Designing an antibody against ribosomal protein uL29

The target was large ribosomal subunit protein uL29 from Acidobacteriota: MKAEKMKDWTPEERAAKEREWRQALFTLRVQKATGQLENPIKLRDLRRDIARLKTLGAAEAKAARAARKD

The starting design was an antibody Fv: VH: EVQLVESGGGLVQPGGSLRLSCAASGFTFSDYSMNWVRQAPGKGLEWVSYISDDGSYSYYADSVKGRFTISRDNAKNSLYLQMNSLRAEDTAVYYCARFDWTIINSILAIYFAYWGQGTLVTVSS VL: DIVMTQSPLSLPVTPGEPASISCRSSQSLSLLYGYNSVDWYLQKPGQSPQLLIYLASRRYSGVPDRFSGSGSGTDFTLKISRVEAEDVGVYYCMQTLSLPTFGQGTRLEIK

In silico complex, binder last:
Amino acid sequence: MKAEKMKDWTPEERAAKEREWRQALFTLRVQKATGQLENPIKLRDLRRDIARLKTLGAAEAKAARAARKD
Amino acid sequence: EVQLVESGGGLVQPGGSLRLSCAASGFTFSDYSMNWVRQAPGKGLEWVSYISDDGSYSYYADSVKGRFTISRDNAKNSLYLQMNSLRAEDTAVYYCARFDWTIINSILAIYFAYWGQGTLVTVSS
Amino acid sequence: DIVMTQSPLSLPVTPGEPASISCRSSQSLSLLYGYNSVDWYLQKPGQSPQLLIYLASRRYSGVPDRFSGSGSGTDFTLKISRVEAEDVGVYYCMQTLSLPTFGQGTRLEIK
Repeated sequence: MKAEKMKDWTPEERAAKEREWRQALFTLRVQKATGQLENPIKLRDLRRDIARLKTLGAAEAKAARAARKD
Repeated sequence: EVQLVESGGGLVQPGGSLRLSCAASGFTFSDYSMNWVRQAPGKGLEWVSYISDDGSYSYYADSVKGRFTISRDNAKNSLYLQMNSLRAEDTAVYYCARFDWTIINSILAIYFAYWGQGTLVTVSS
Repeated sequence: DIVMTQSPLSLPVTPGEPASISCRSSQSLSLLYGYNSVDWYLQKPGQSPQLLIYLASRRYSGVPDRFSGSGSGTDFTLKISRVEAEDVGVYYCMQTLSLPTFGQGTRLEIK
């Protein structure tokens, strides 16, 4: 899920997506730790997208608080 | 309206070099990891190479390791494949392909949702 | 590398009849919770490949419901309940448990 789509989500929707994505990251780490074959692409791409989600959510939450101080 | 357009294919002699390009539009290119997949005439698909969204990590199929270099220029929305020491078995249509992913019940699925039209590389004397 | 072996390699079908394509992997493609790391792609004549199925059984957006995928472990099947003329092409399975590898392809033709 990419930055442009993330902007359409509410803060609640972004938090739910982050939980879902972190749970998937945990699942990938379990697969790696149990000696199953792993795809390094999956871990790398998911970690990068979680980082994007957090960065965008923090910036938009800050902007939304500033807008409401009227 | 995701579009991927390959170019740079042509006829080259064995031992020669060629650089392929893939122009991306209709999406934020720098958010996506990218791949090359090739198809020899009358044959099946073969994954060739991957590059991460920021270009910091690359992976290669054993058949091309040490001869091919994947790169990207996110400012130009472009993906590249530098092919050196070309061999007859490198003759193929080369596709650029974008990885997409989704999550189902905490399982990550990754797949090739978008492909370019391909560019033909012919390695022949 | 994980080897993906398809059968049959050539599949002539009468329009309106079902079709079934098999894919076997050299090792288990099982993930947690009963999912499997297998995609199916169709390459129509003169076109680029298109995604049909991911996670062995999930249809990609816009794919008609006559396409279905099943299987687990090392044995996977793509089924077309009623073949249409537009289904002609080469079908590939692909695994992503490791770096991607494709099956050799199954050419579906209308008789």

The site took in the target's N-terminus, helical residues from Glu20 to Gln31, the loop from Gly35 to Asn39, and a helix from Pro40 to Arg52. Antibody residues carry H: or L: for the heavy or light chain, numbered sequentially along each, and unprefixed residues are the target's. Nothing was measured in a lab: every structure and outcome came from computational prediction.

The first candidate, H:W101M/L:T96D, was predicted to stabilize the complex. In CDR-H3, methionine kept tryptophan's contacts with Leu46 and Asp49, but lost Met1, Trp21 and the hydrogen bond to Asp49. In CDR-L3, aspartate kept threonine's backbone hydrogen bonds to Asn39 and Lys42 and added a salt bridge to Lys42. That charge pairing may have helped, though neither swap was tested alone. Both were carried forward.

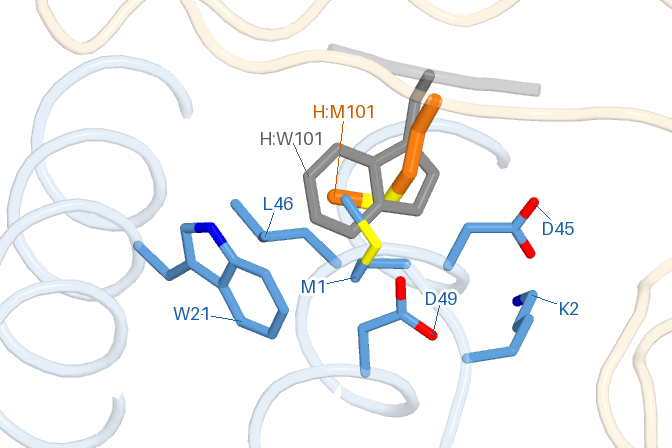
H:W101M, with the old side chain in gray, the new one in orange, and target residues including Trp21, Leu46 and Asp49 in blue. The close-ups each come from a single predicted structure, whose polar contacts are dashed; some don't hold up in repeat predictions, and the text doesn't count them.

H:Y57H/H:F99I was predicted to be harmless, leaving the best design so far in place. In CDR-H2, histidine offered another polar ring and, like tyrosine, lay against Arg44 and hydrogen-bonded to it. In CDR-H3, isoleucine only grazed Ile41, where phenylalanine had packed.

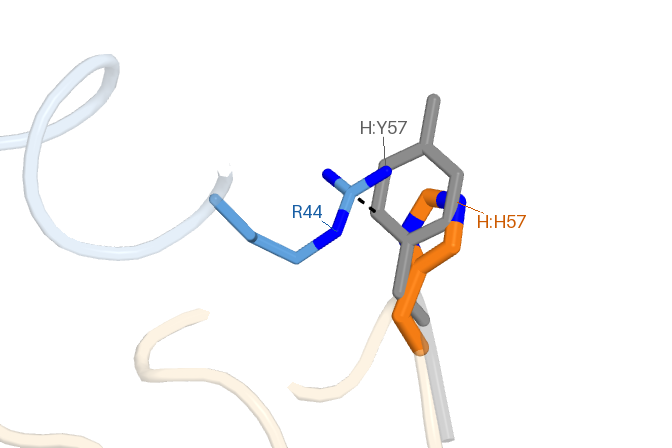
H:Y57H beside Arg44.

For H:D31Q, the prediction was neutral, and the swap was set aside. Glutamine in CDR-H1 gave up the salt bridge to Arg52 but still touched it and Lys2, and reached the backbone of Ala3. A negative charge seemed dispensable here.

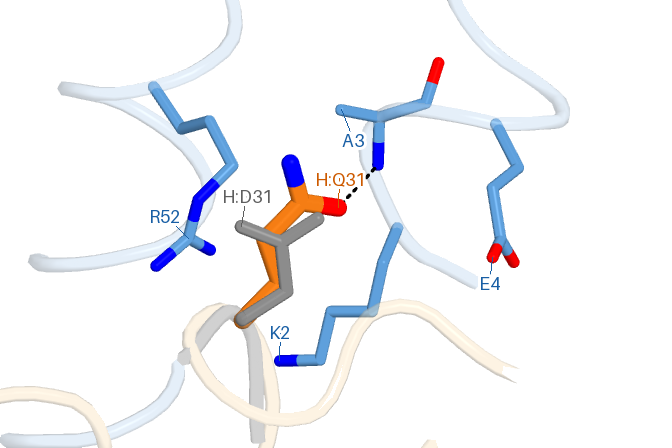
H:D31Q with Lys2, Ala3, Glu4 and Arg52.

H:S106Y/L:L97R was predicted to be helpful. Tyrosine in CDR-H3 traded serine's hydrogen bond to Gln23 for broader packing across Glu20 and Gln23. Arginine in CDR-L3 preserved the backbone pairing with Glu38 and Asn39 and added hydrogen bonds to the backbone of Gly35 and Gln36. A long hydrogen-bond donor suits a loop's exposed carbonyls, though either swap could have supplied the gain. This became the best design so far.

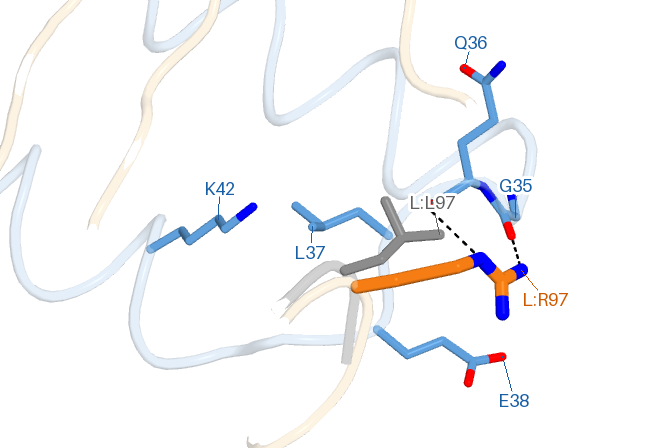
L:L97R along the loop from Gly35 to Glu38.

H:D31Q/L:Y33Q was predicted to leave stability essentially unchanged and was not kept. H:Gln31 again covered Lys2, Ala3 and Arg52. In CDR-L1, tyrosine had only brushed Thr27, so little was lost when glutamine made no lasting contact.

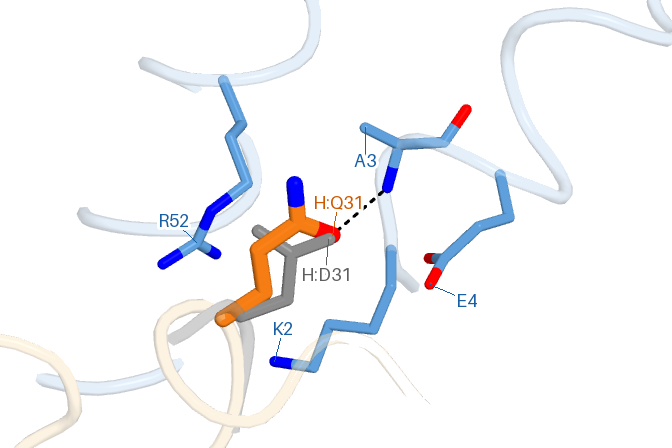
H:D31Q near Lys2, Ala3 and Arg52.

H:S33Q/H:I103M was predicted to destabilize the complex. Glutamine in CDR-H1 still hydrogen-bonded to Asp45, and methionine in CDR-H3 covered Glu20, Trp21 and Ala24 just as isoleucine had, so their own contacts did not explain the decline. Elsewhere, H:Asp53 lost its packing on Arg48 and H:Met101 left Asp49, perhaps because the longer side chains shifted the fit.

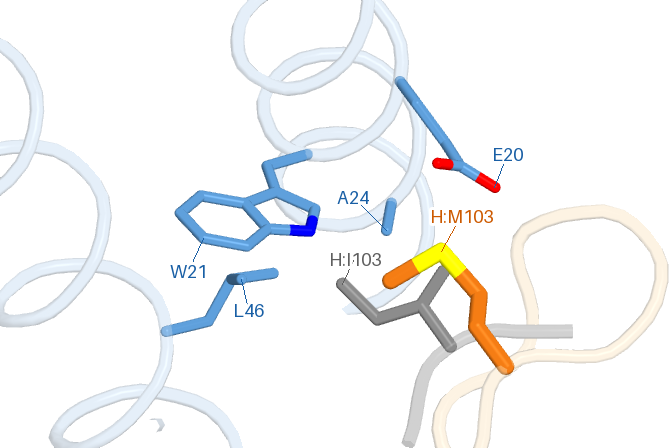
H:I103M facing Glu20, Trp21 and Ala24.

H:D31N/H:F99L was predicted to be harmless but no improvement. Asparagine hydrogen-bonded to Arg52 while letting go of Lys2 and Ala3, and leucine made only glancing contact with Ile41. Position H:99 apparently could do without its ring.

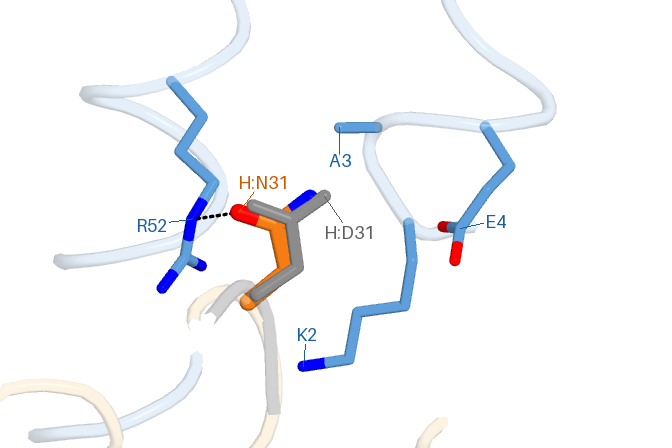
H:D31N with Lys2, Ala3 and Arg52.

H:I103H/L:S37G was predicted to be severely harmful. No reliable bound arrangement emerged, so there were no new contacts to read. H:Ile103 had rested on Glu20, Trp21 and Ala24, whereas L:Ser37 in CDR-L1 had scarcely reached Lys42. A polar ring may have suited that largely nonpolar patch poorly, but glycine could also have loosened its loop.

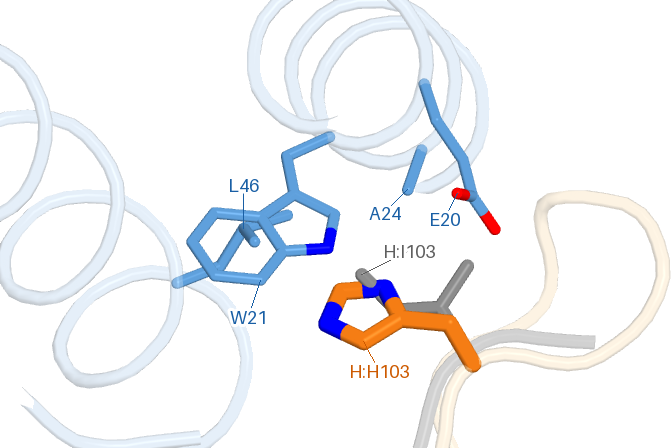
H:I103H with Glu20, Trp21, Ala24 and Leu46.

H:Y32E was predicted to stabilize the complex and was carried forward. Tyrosine in CDR-H1 had simply lain against Lys2; glutamate kept that contact and added a salt bridge. H:Met101 also settled against Met1 and Trp21. Because this swap came alone, the gain belonged to it, most plausibly through pairing with the lysine's positive charge.

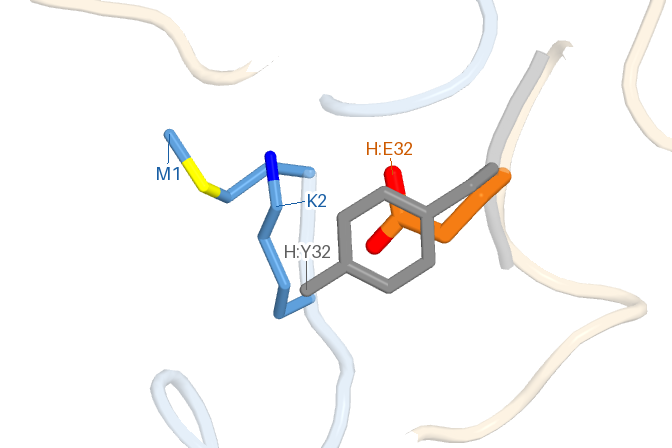
H:Y32E beside Met1 and Lys2.

H:E32Y/L:R97N was predicted to be harmful. Restoring tyrosine removed the Lys2 salt bridge, and H:Met101 lost Met1 and Trp21 again. The shorter asparagine still bonded to the backbone of Gln36 but no longer reached Gly35. Undoing the previous gain may have been enough to explain the result.

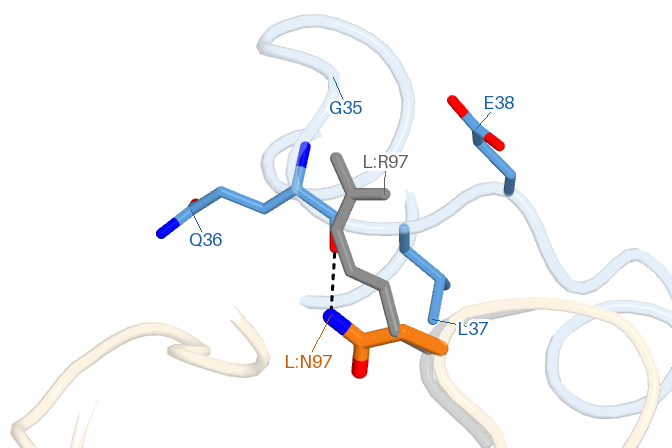
L:R97N along Gly35, Gln36, Leu37 and Glu38.

With H:Y50K/L:R97L, the complex was predicted to be strongly destabilized. In CDR-H2, lysine still touched Ile41 and formed a salt bridge with Asp45, replacing tyrosine's packing and hydrogen bond there. Leucine could not supply arginine's side-chain bonds to Gly35 and Gln36, and the H:Glu32 bridge to Lys2 also disappeared. One new charge pair evidently did not make up for these losses.

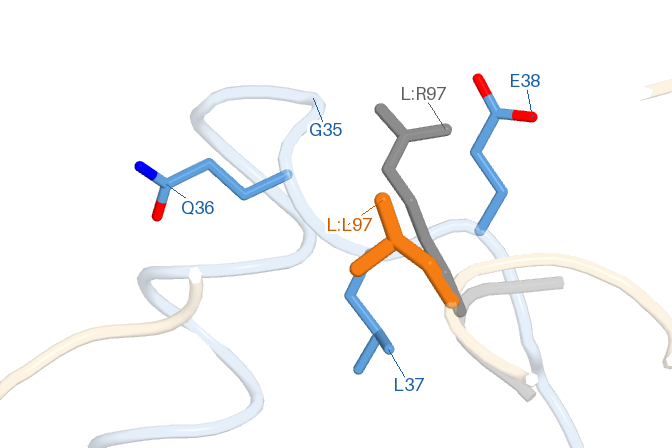
L:R97L against the loop from Gly35 to Glu38.

The prediction for H:D31E/H:Y57T was neutral, so the best design so far stood. Glutamate stayed on Arg52, losing both a bond to Ala3 and an unfavorable approach to Glu4. Threonine still packed against Arg44, while H:Asp54 and H:Ser56 gained polar contacts with that arginine, possibly compensating for the smaller side chain.

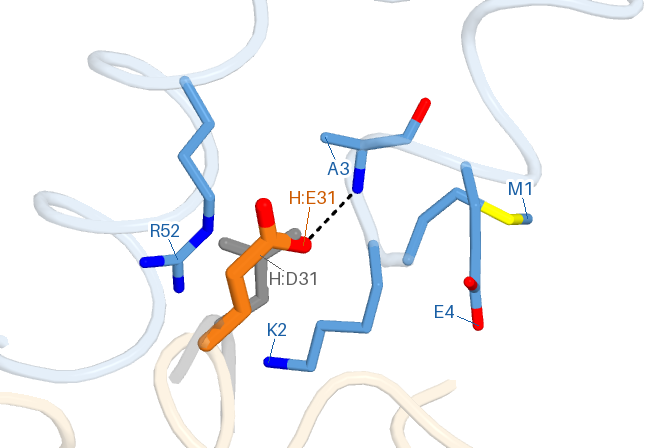
H:D31E with Ala3, Glu4 and Arg52.

H:Y50R/H:Y59A was predicted to destabilize the complex sharply. Arginine touched Ile41 but made no bond to Asp45, despite their opposite charges. Alanine, also in CDR-H2, lost the tyrosine's contacts with Pro40 and Ile41, and H:Phe99 came off Ile41 too. Stripping the aromatic cover from this hydrophobic spot was a likely cause.

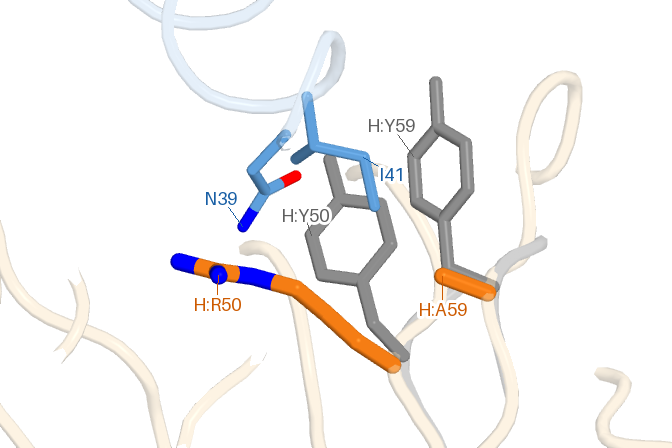
H:Y50R/H:Y59A near Asn39 and Ile41, with the old binder laid onto the new pose.

H:Y59W/H:F99W was predicted to be very harmful. H:Trp59 touched Pro40 but lost Ile41, which H:Trp99 still reached. Packing on Trp21, Leu46 and Arg48 was lost elsewhere, suggesting that the larger rings pushed the surfaces out of register.

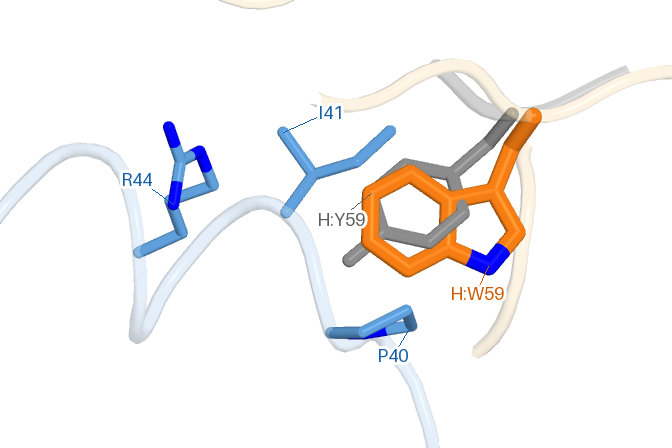
H:Y59W with Pro40, Ile41 and Arg44.

H:Y50F/H:Y106S was predicted to destabilize the complex. Phenylalanine kept Ile41 but, lacking a hydroxyl, could not hydrogen-bond to Asp45. Serine stayed on Gln23 and bonded to Thr27 but lost Glu20. Either missing contact could have contributed.

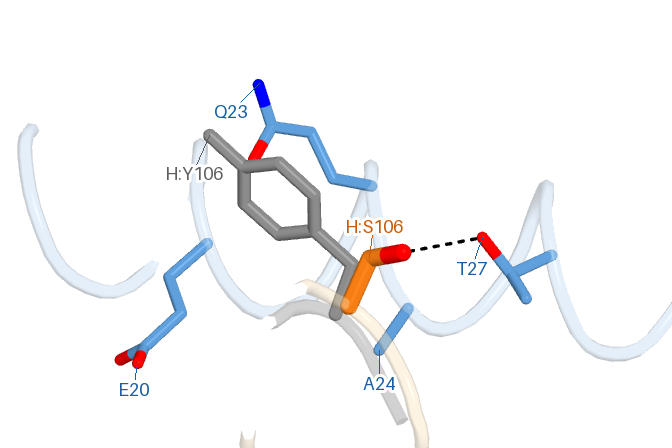
H:Y106S with Glu20, Gln23, Ala24 and Thr27.

H:D31E/L:L99K was predicted to be harmless, without displacing the best design so far. Glutamate held on to Ala3 and Arg52. In CDR-L3, lysine abandoned leucine's packing on Pro40 and Ile41 and merely skimmed Asn39. New contacts, including H:Tyr57 on Pro40 and a salt bridge from L:Arg97 to Glu38, may have offset that loss.

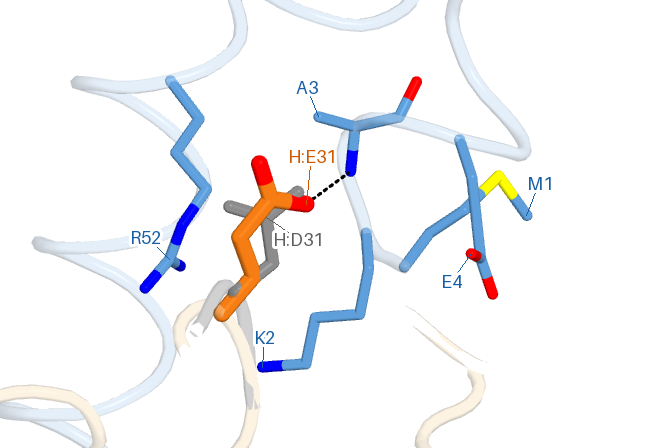
H:D31E near Lys2, Ala3, Glu4 and Arg52.

For H:S33L/H:Y59W, the predicted destabilization was large. Leucine put a nonpolar group against Asp45 in place of serine's hydrogen bond, and H:Tyr50 lost its bond to that residue too. H:Trp59 again reached Pro40 without Ile41. Crowding a carboxylate while removing its partners was probably costly, though the two swaps could not be separated.

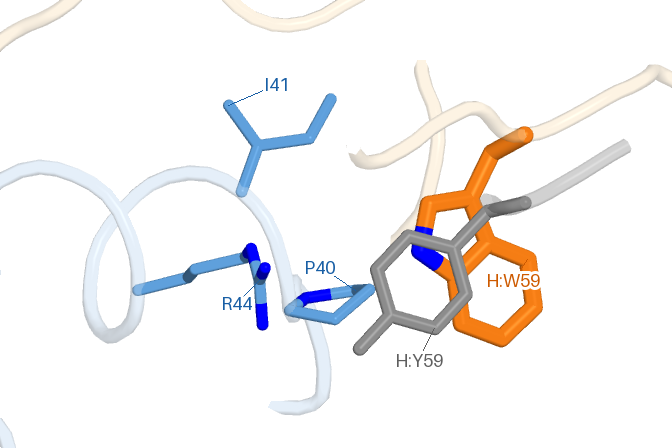
H:S33L/H:Y59W, showing H:Y59W beside Pro40, Ile41 and Arg44.

The best design overall carried H:Y32E/H:W101M/H:S106Y/L:T96D/L:L97R. It was predicted to form a much more stable complex than the start, with moderate confidence in the modelled interface.

Its sequence was: VH: EVQLVESGGGLVQPGGSLRLSCAASGFTFSDESMNWVRQAPGKGLEWVSYISDDGSYSYYADSVKGRFTISRDNAKNSLYLQMNSLRAEDTAVYYCARFDMTIINYILAIYFAYWGQGTLVTVSS VL: DIVMTQSPLSLPVTPGEPASISCRSSQSLSLLYGYNSVDWYLQKPGQSPQLLIYLASRRYSGVPDRFSGSGSGTDFTLKISRVEAEDVGVYYCMQDRSLPTFGQGTRLEIK

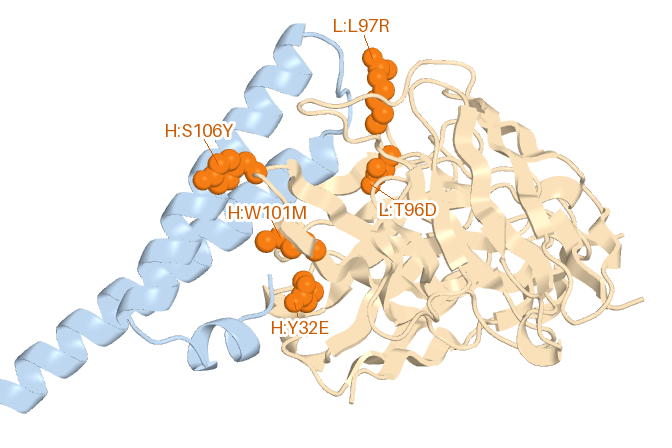
The whole final complex, with the target in pale blue, the binder in pale orange, and side chains that differ from the start as orange spheres.

What did this target want? The predictions favored acidic partners for its basic residues, most clearly glutamate at H:32 for Lys2. L:Asp96 paired with Lys42, while H:Asp53 and H:Asp54, never varied, served the patch formed by Arg48 and Arg52. They also favored tyrosines at H:50 and H:59 over Ile41 and Pro40, with the hydroxyls of H:Tyr50 and H:Ser33 meeting Asp45. The best design placed nonpolar H:Met101 and H:Ile103 against Trp21, H:Tyr106 across Glu20 and Gln23, and L:Arg97 along the loop backbone. Positions H:31 and H:57 tolerated several polar side chains, and H:99 accepted isoleucine or leucine.

Although they came from paired swaps, the predicted losses argued against positive charge or a missing hydroxyl at H:50, alanine or tryptophan at H:59, extra bulk at H:33, and replacing isoleucine at H:103.